# Designing a minibinder against a Sedimenticola hemerythrin-like protein

The surface covered by this binder is largely helical, with hydrophobic side chains set among polar and charged ones. It belongs to a hemerythrin-like domain-containing protein from Sedimenticola.

Target sequence: MIVWSVISASARENKMSQTEESTIAGEHAVQISMIDLLRRSIKEGKSIDEKTAILDQLISYTEVHFMSEQLIMRQHSYEGYDEHDGEHDILMEQLLTINNQVLSNETRLEIKLLRELRELLLTHIATHDKKLANYLASTEN

Starting binder, 75 residues: QNFDYEKAAAPALLRLFKDIMKYVPPSLQKPTLKILLPRVKKLDPETRKEVLETMLEKASNSNDDVVAMVAAELD

This is the structural model for those sequences.
């Protein structure tokens, strides 16, 4: 399981999930879905206001998601907190950069940056979130 | 495609609220919730009311400042 089973967890939650990890993985799927919705909206020529509305929702949702991870890491005194939270800062900075391009209506750059954001998020899930999940599994005592 | 932000955001906000009440020291819960509440206010009125009512039920006598803050938003 490379990511927190974000896509397949929704279909098999009853068998594998009774933990915060499956809920967090479901939230990753929402983040990816909003990125993809915004990309489609750009390709469909939606207005700046329509694109900004989707982006504001993505930013707000992502902030909520990251705060939950930060609380979990603090609860467990996770030694990787600073590195993991630094990745959150990088992802939020990319969202701000995308917001500036949406406001400037630079559609080619908007699409490029959203593709890059999607890859950054998937990499973050596969590396930093996986490390956290492994740490949490090892601290059962 | 019809993405329903309200149906996705409400459970995430309630999970964060539960984590704040469980893990954040009582003296810091109100300041921490000031970060959360603006996002609750952006929800549709029906969803916002449902989320706030759930928060109030979960807060049940655990922190008077939180109860007062959540109750004030239900007007």
């Amino acid at each position: 399981m490379i990511v927190w089973s974000v896509i397949s967890a929704s279909a098999r939650e009853n068998k594998m999930s009774q933990t915060e990890e499956s809920t967090i993985a479901g939230e990753h799927a929402v983040q990816i879905s909003m990125i993809d919705l915004l990309r489609r909206s750009i390709k469909e020529g939606k207005s700046i206001d329509e694109k900004t509305a989707i982006l504001d929702q993505l930013i707000s949702y992502t902030e909520v998601h990251f705060m939950s991870e930060q609380l979990i890491m603090r609860q467990h005194s996770y030694e990787g907190y600073d590195e993991h939270d630094g990745e959150h800062d990088i992802l939020m900075e990319q969202l701000l950069t995308i917001n500036n391009q949406v406001l400037s209506n630079e559609t080619r750059l908007e699409i490029k940056l959203l593709r890059e954001l999607r890859e950054l998020l998937l990499t973050h899930i596969a590396t930093h979130d996986k490390k956290l999940a492994n740490y949490l599994a090892s601290t059962e005592n | 495609q019809n993405f329903d932000y309200e149906k996705a955001a409400a459970p995430a906000l309630l999970r964060l609220f539960k984590d704040i009440m469980k893990y954040v020291p009582p003296s810091l819960q109100k300041p921490t919730l000031k970060i959360l509440l603006p996002r609750v206010k952006k929800l549709d009125p029906e969803t916002r009311k449902e989320v706030l009512e759930t928060m109030l039920e979960k807060a049940s006598n655990s922190n008077d400042d939180v109860v007062a803050m959540v109750a004030a938003e239900l007007d």

All structures and binding outcomes here are computational estimates, and none has been measured. Each design is compared with the baseline, the best design up to that point.

## The binder's first helix and nearby loops

Q: Binder Tyr5, in the first helix, packs against target Met34, Gln57 and Tyr61, while Val24, in a loop, grazes target Leu71. What follows from isoleucine in place of Tyr5 and leucine in place of Val24?

A: The pair is predicted to be damaging. No reliable binding pose emerges, so neither mutation can be singled out.

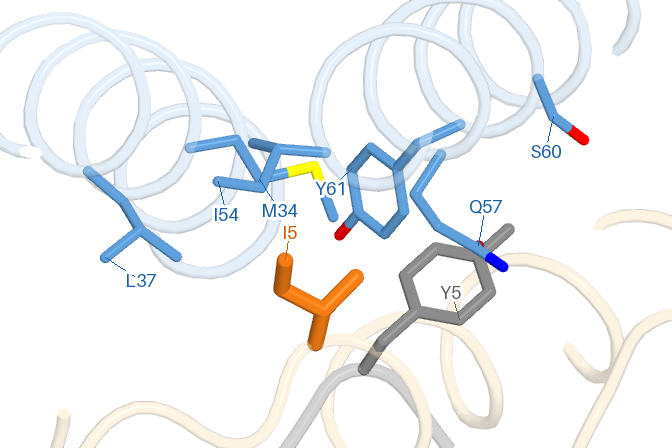
Isoleucine in place of binder Tyr5 near target Met34, Gln57 and Tyr61, with the old side chain gray, the new one orange and target residues blue. Dashes in these pictures mark polar contacts in a single prediction; the text goes by what most predictions agree on, which may be fewer bonds.

Q: Binder Gln1 only brushes target Leu37 and Arg40. How does the design fare with methionine in place of Gln1 and glutamate in place of Tyr5, the residue lying on target Met34, Gln57 and Tyr61?

A: It is predicted to bind far worse, and its placement is uncertain. A charge beside target Met34 may be costly, though the methionine could also contribute.

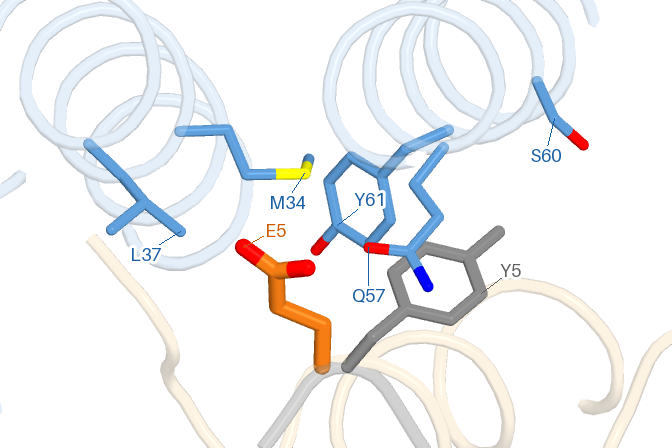
Glutamate in place of binder Tyr5, laid onto the earlier pose, near target Met34, Leu37 and Tyr61.

Q: Binder Asp19, further along the first helix, sits near the like charge of target Glu20. What about glutamine in place of Asp19, with methionine in place of Tyr5 at the same target patch as before?

A: This design is predicted to bind far better and becomes the baseline. Binder Met5 keeps target Met34 and Gln57 and trades Tyr61 for Leu37 and Ile54. Binder Gln19 hydrogen-bonds to the side chain and backbone of target Ser68. A flexible hydrophobic chain probably suits the patch, and the neutral amide may relieve repulsion, but their shares cannot be separated.

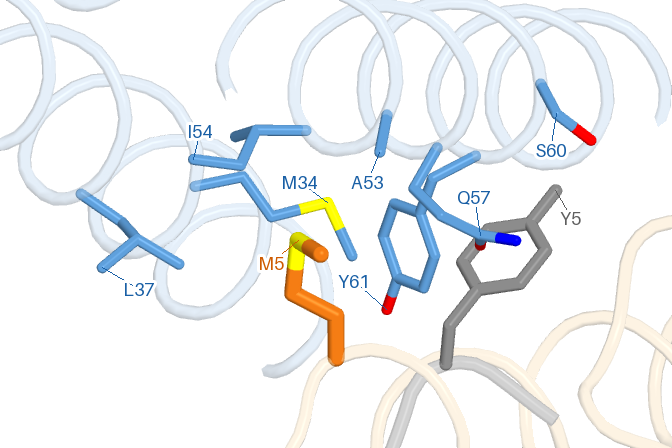
Methionine in place of binder Tyr5, with target Met34, Leu37, Ile54 and Gln57.

Q: Binder Leu13, in the first helix, rests on target Val64. What is the effect of tyrosine in place of Leu13?

A: The mutation is predicted to be advantageous and is carried forward. The tyrosine retains target Val64 and adds Tyr61, suggesting that its broad ring covers this hydrophobic surface more fully.

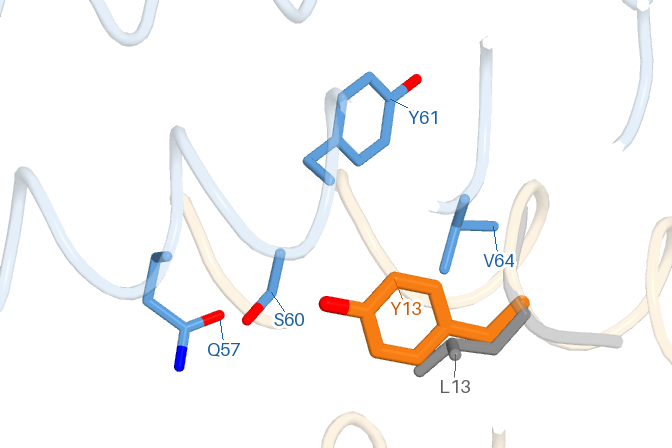
Tyrosine in place of binder Leu13, beside target Tyr61 and Val64.

Q: Binder Phe3, in the opening loop, lies on target Ser33 and Met34, while binder Ser60, in the third helix, has no consistent target contact. What happens with glutamate in place of Phe3 and arginine in place of Ser60?

A: Much worse binding is predicted, with no dependable pose. Exchanging a ring for a charge against target Met34 is a plausible cause, although the arginine is not tested alone.

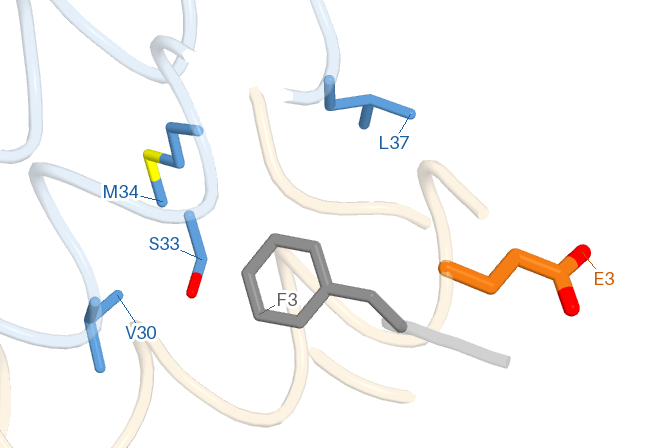
Glutamate in place of binder Phe3, laid onto the earlier pose, near target Ser33 and Met34.

Q: Binder Leu16, in the first helix, packs against target Val64 and Met67. How does valine in place of Leu16 compare?

A: It is predicted to bind worse. Valine touches both residues and adds target Ser68, so the contacts do not explain the loss. Its branching next to the backbone may suit the helix less well.

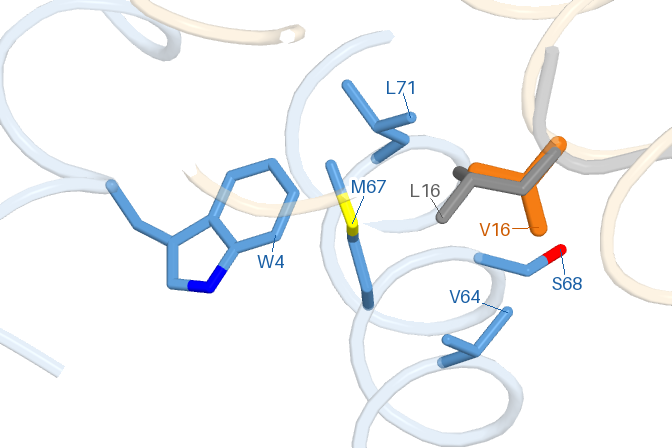
Valine in place of binder Leu16, with target Val64, Met67 and Ser68.

Q: With binder Phe3 on target Ser33 and Met34, and binder Leu16 on target Val64 and Met67, what comes of methionine in place of Phe3 and isoleucine in place of Leu16?

A: The combination is predicted to be severely damaging, and the binder cannot be placed with confidence. Both positions stay hydrophobic, so shape may matter at one or both.

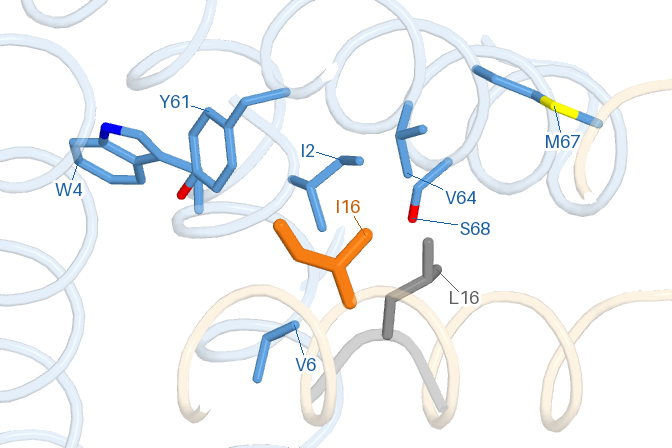
Isoleucine in place of binder Leu16, near target Val64, Met67 and Ser68.

## The two contacting helices and their flanking loops

Q: Binder Arg39, in the second helix, packs on target Ser60 and forms a salt bridge with target Glu63. What results from phenylalanine in place of Arg39, plus leucine in place of Phe3, the neighbor of target Ser33 and Met34?

A: The design is predicted to bind far worse. Binder Leu3 makes no lasting contact. Binder Phe39 touches target Ser60, Glu63, Val64 and Met67 but cannot form the salt bridge. Lost packing at position 3 or a nonpolar ring beside polar groups could be responsible.

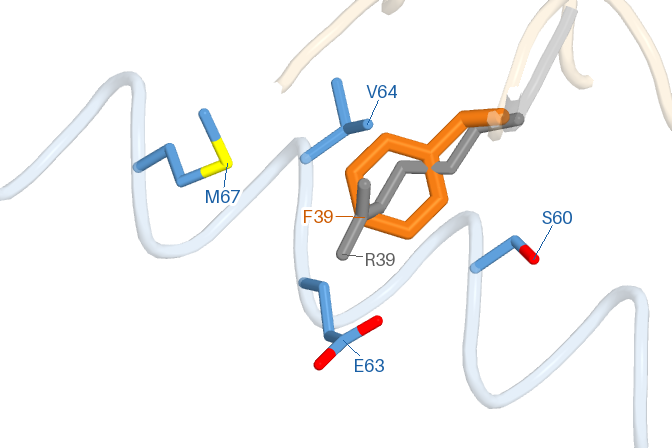
Phenylalanine in place of binder Arg39, with target Ser60, Glu63, Val64 and Met67.

Q: Binder Met5 meets target Met34, Leu37, Ile54 and Gln57. Binder Tyr23 touches target Asn14, Met16 and Gln75, with a backbone hydrogen bond to target Arg12. What about phenylalanine in place of Met5 and histidine in place of Tyr23?

A: These mutations are predicted to be strongly damaging. Like the original tyrosine, binder Phe5 touches target Tyr61 and misses Leu37 and Ile54, perhaps because a rigid ring cannot follow methionine's path. Binder His23 keeps only target Gln75, which may also count.

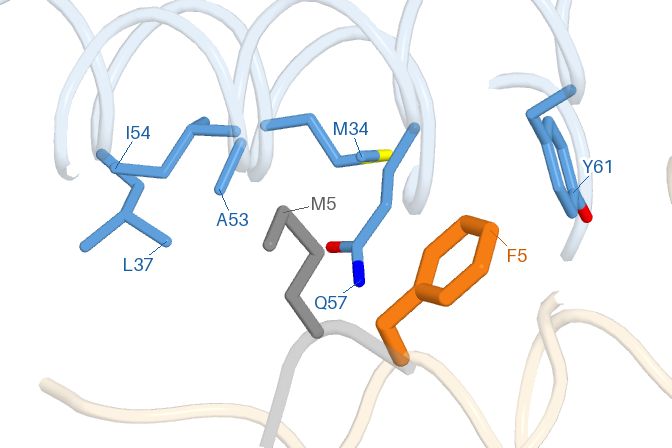
Phenylalanine in place of binder Met5, near target Met34, Leu37, Ile54 and Tyr61.

Q: Binder Val24 packs on target Ile7 and makes a backbone hydrogen bond to target Arg12. Binder Thr32, in the second helix, touches target Trp4 and Ile7. How do aspartate in place of Val24 and isoleucine in place of Thr32 fare?

A: Together they are predicted to bind worse. The pose shifts, binder Asp24 merely skims target Leu71 and Gln75, and binder Ile32 lands on target Leu71. A charge may be poorly suited to these hydrophobic neighbors.

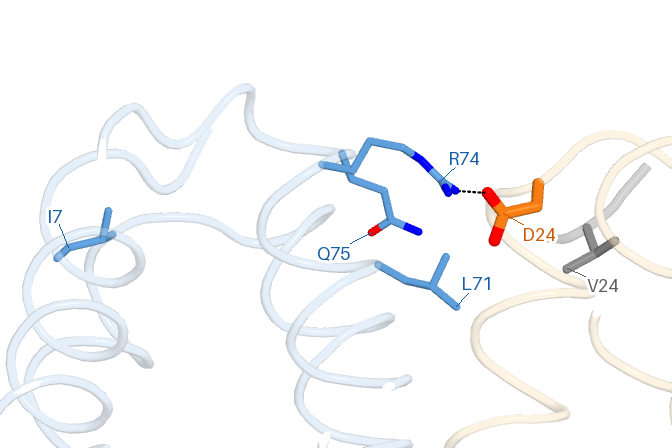
Aspartate in place of binder Val24, near target Ile7, Leu71 and Gln75.

Q: Starting from those same baseline contacts, what about tryptophan in place of Val24, again with isoleucine in place of Thr32?

A: Binding is predicted to be far worse. Binder Trp24 reaches target Ile7, Ala11 and Leu71, and binder Ile32 reaches target Ile7, Met67 and Leu71, so the added contacts do not account for the result. Binder Gln19 stops packing on target Ser68, hinting that the bulk disturbs the fit nearby.

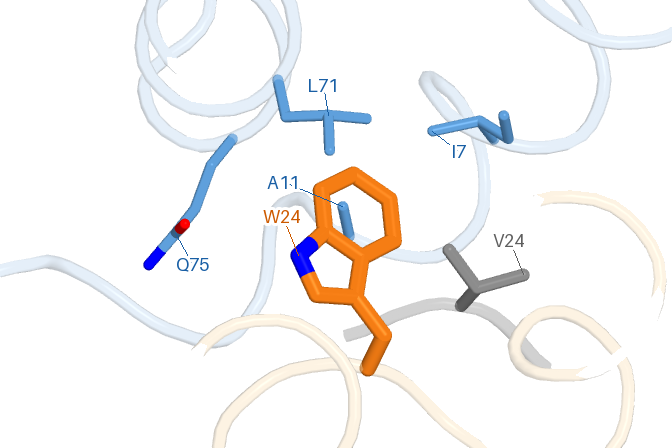
Tryptophan in place of binder Val24, with target Ile7, Ala11 and Leu71.

Q: Binder Ala12, in the first helix, touches target Glu27 and Tyr61. Binder Ile35, in the second, touches target Trp4 and Met67. What follows from leucine in place of Ala12 and arginine in place of Ile35?

A: The pair is predicted to be advantageous, and both mutations join the baseline. Binder Leu12 adds target Val64 and His65 to alanine's contacts, while binder Arg35 keeps only target Met67. Leucine filling spare room is a likely explanation, though neither mutation is isolated.

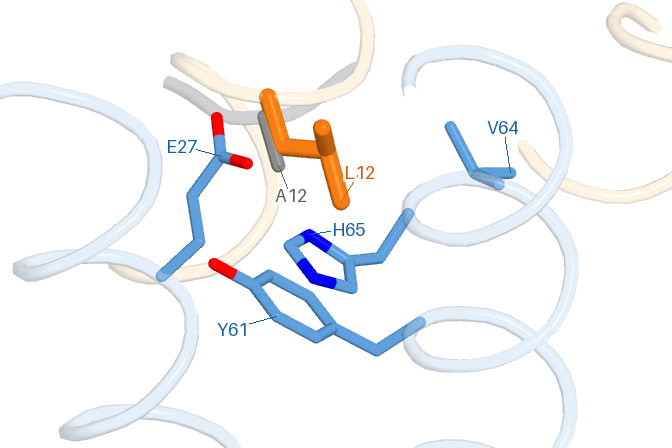
Leucine in place of binder Ala12, among target Glu27, Tyr61, Val64 and His65.

Q: Binder Thr32 now has no consistent target contact, and binder Arg39 packs on target Ser60, Glu63 and Val64, with its salt bridge to Glu63. What about tyrosine in place of Thr32 and asparagine in place of Arg39?

A: This design is predicted to bind better and takes over as the baseline. Binder Tyr32 packs on target Leu71. Binder Asn39 gives up the salt bridge, hydrogen-bonds to target Ser60 and still touches Val64. A compact amide may fit well here. Isoleucine at position 32 also reached target Leu71 in poorer designs, so that contact alone guarantees nothing.

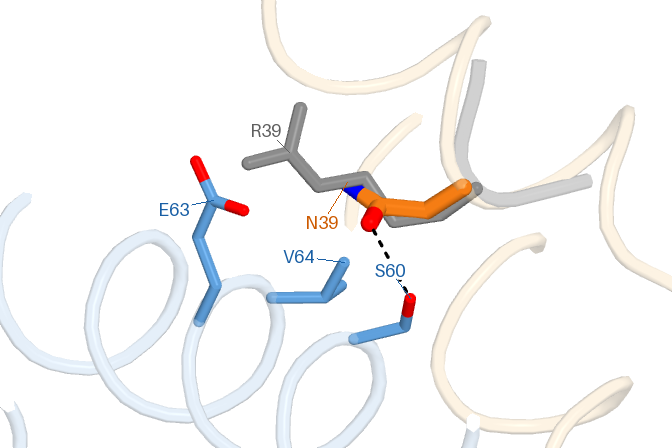
Asparagine in place of binder Arg39, with target Ser60, Glu63 and Val64.

Q: In the first helix, binder Ala9 rests on target Tyr61, and binder Leu16 now meets target Val64, Met67 and Ser68. What happens with glycine in place of Ala9 and valine in place of Leu16?

A: The pair is predicted to be tolerated, with about the same binding, and the baseline stands. Binder Gly9 scarcely reaches target Tyr61, while Val16 keeps leucine's partners. Valine's earlier cost may depend on its surroundings or be offset here by the glycine.

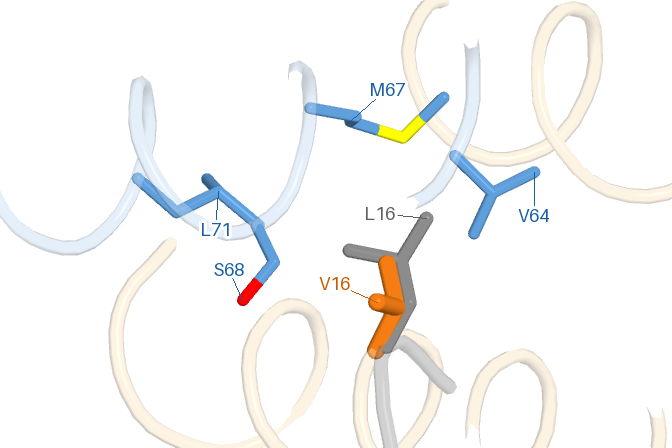
Valine in place of binder Leu16, near target Val64, Met67, Ser68 and Leu71.

## The interface rim and beyond

Q: Binder Asn63 lies in a loop with no regular target contact. What does serine in place of Asn63 do?

A: Binding is predicted to be essentially unchanged, and the baseline keeps asparagine. Serine also stays clear of the target, which probably explains the indifference.

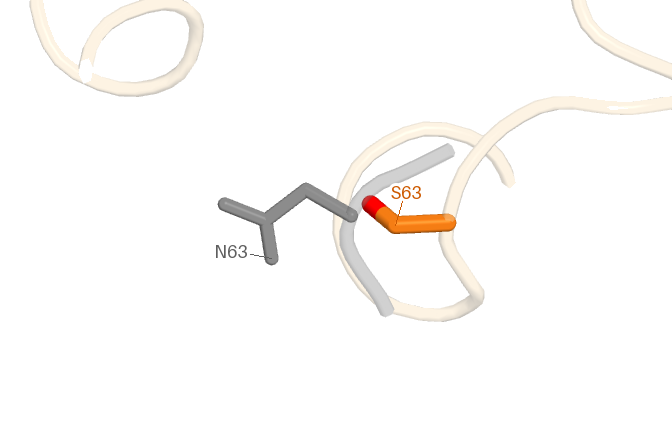
Serine in place of binder Asn63, with no target residue close enough to be drawn.

Q: Binder Lys42, in the second helix, has a backbone hydrogen bond with target Gln57 and a hydrogen bond to target Ser60. How does tyrosine in place of Lys42 fare?

A: It is predicted to be damaging. The tyrosine packs on target Gln57 but makes neither bond, and binder Glu6 loses its hold on that same glutamine. The ring appears to disrupt a small polar network.

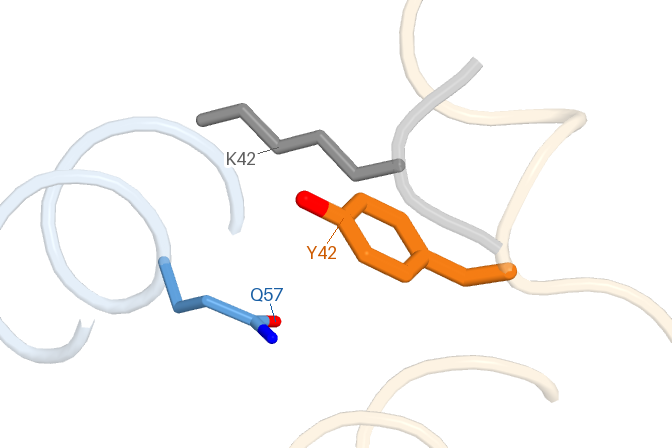
Tyrosine in place of binder Lys42 beside target Gln57, with the old binder laid onto the new pose.

## The whole interface

The best design carries Met5, Leu12, Tyr13, Gln19, Tyr32, Arg35 and Asn39. It has a confidently modelled interface and is predicted to bind far better than the starting binder.

Final sequence: QNFDMEKAAAPLYLRLFKQIMKYVPPSLQKPYLKRLLPNVKKLDPETRKEVLETMLEKASNSNDDVVAMVAAELD

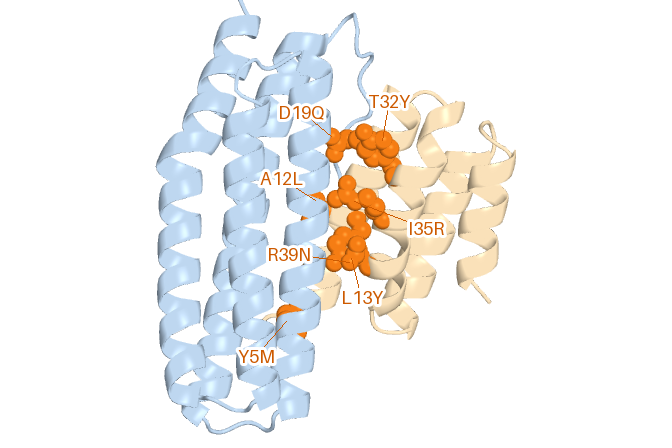
The final complex, with the target pale blue, the binder pale orange and side chains that differ from the start as orange spheres.

The predictions favor hydrophobic side chains of particular shapes along the binder's first helix: flexible Met5 against target Met34, Leu37 and Ile54, Leu12 and Tyr13 over target Tyr61 and Val64, and Leu16 against target Val64 and Met67. Binder Phe3 is worth keeping on target Met34, since every design replacing it is predicted to bind far worse, although each carries another mutation.

Around this core, the predictions favor hydrogen bonding, with binder Gln19 at target Ser68, Asn39 at target Ser60, and Lys42 at target Gln57 and Ser60. Binder Val24 and Tyr32 cover target Leu71, and the salt bridge to target Glu63 appears dispensable.

The clearest predicted warnings are tyrosine at binder position 42 and, depending on context, valine at 16. Evidence from paired mutations also argues against acidic residues at positions 3, 5 and 24, phenylalanine at 5 or 39, and tryptophan at 24.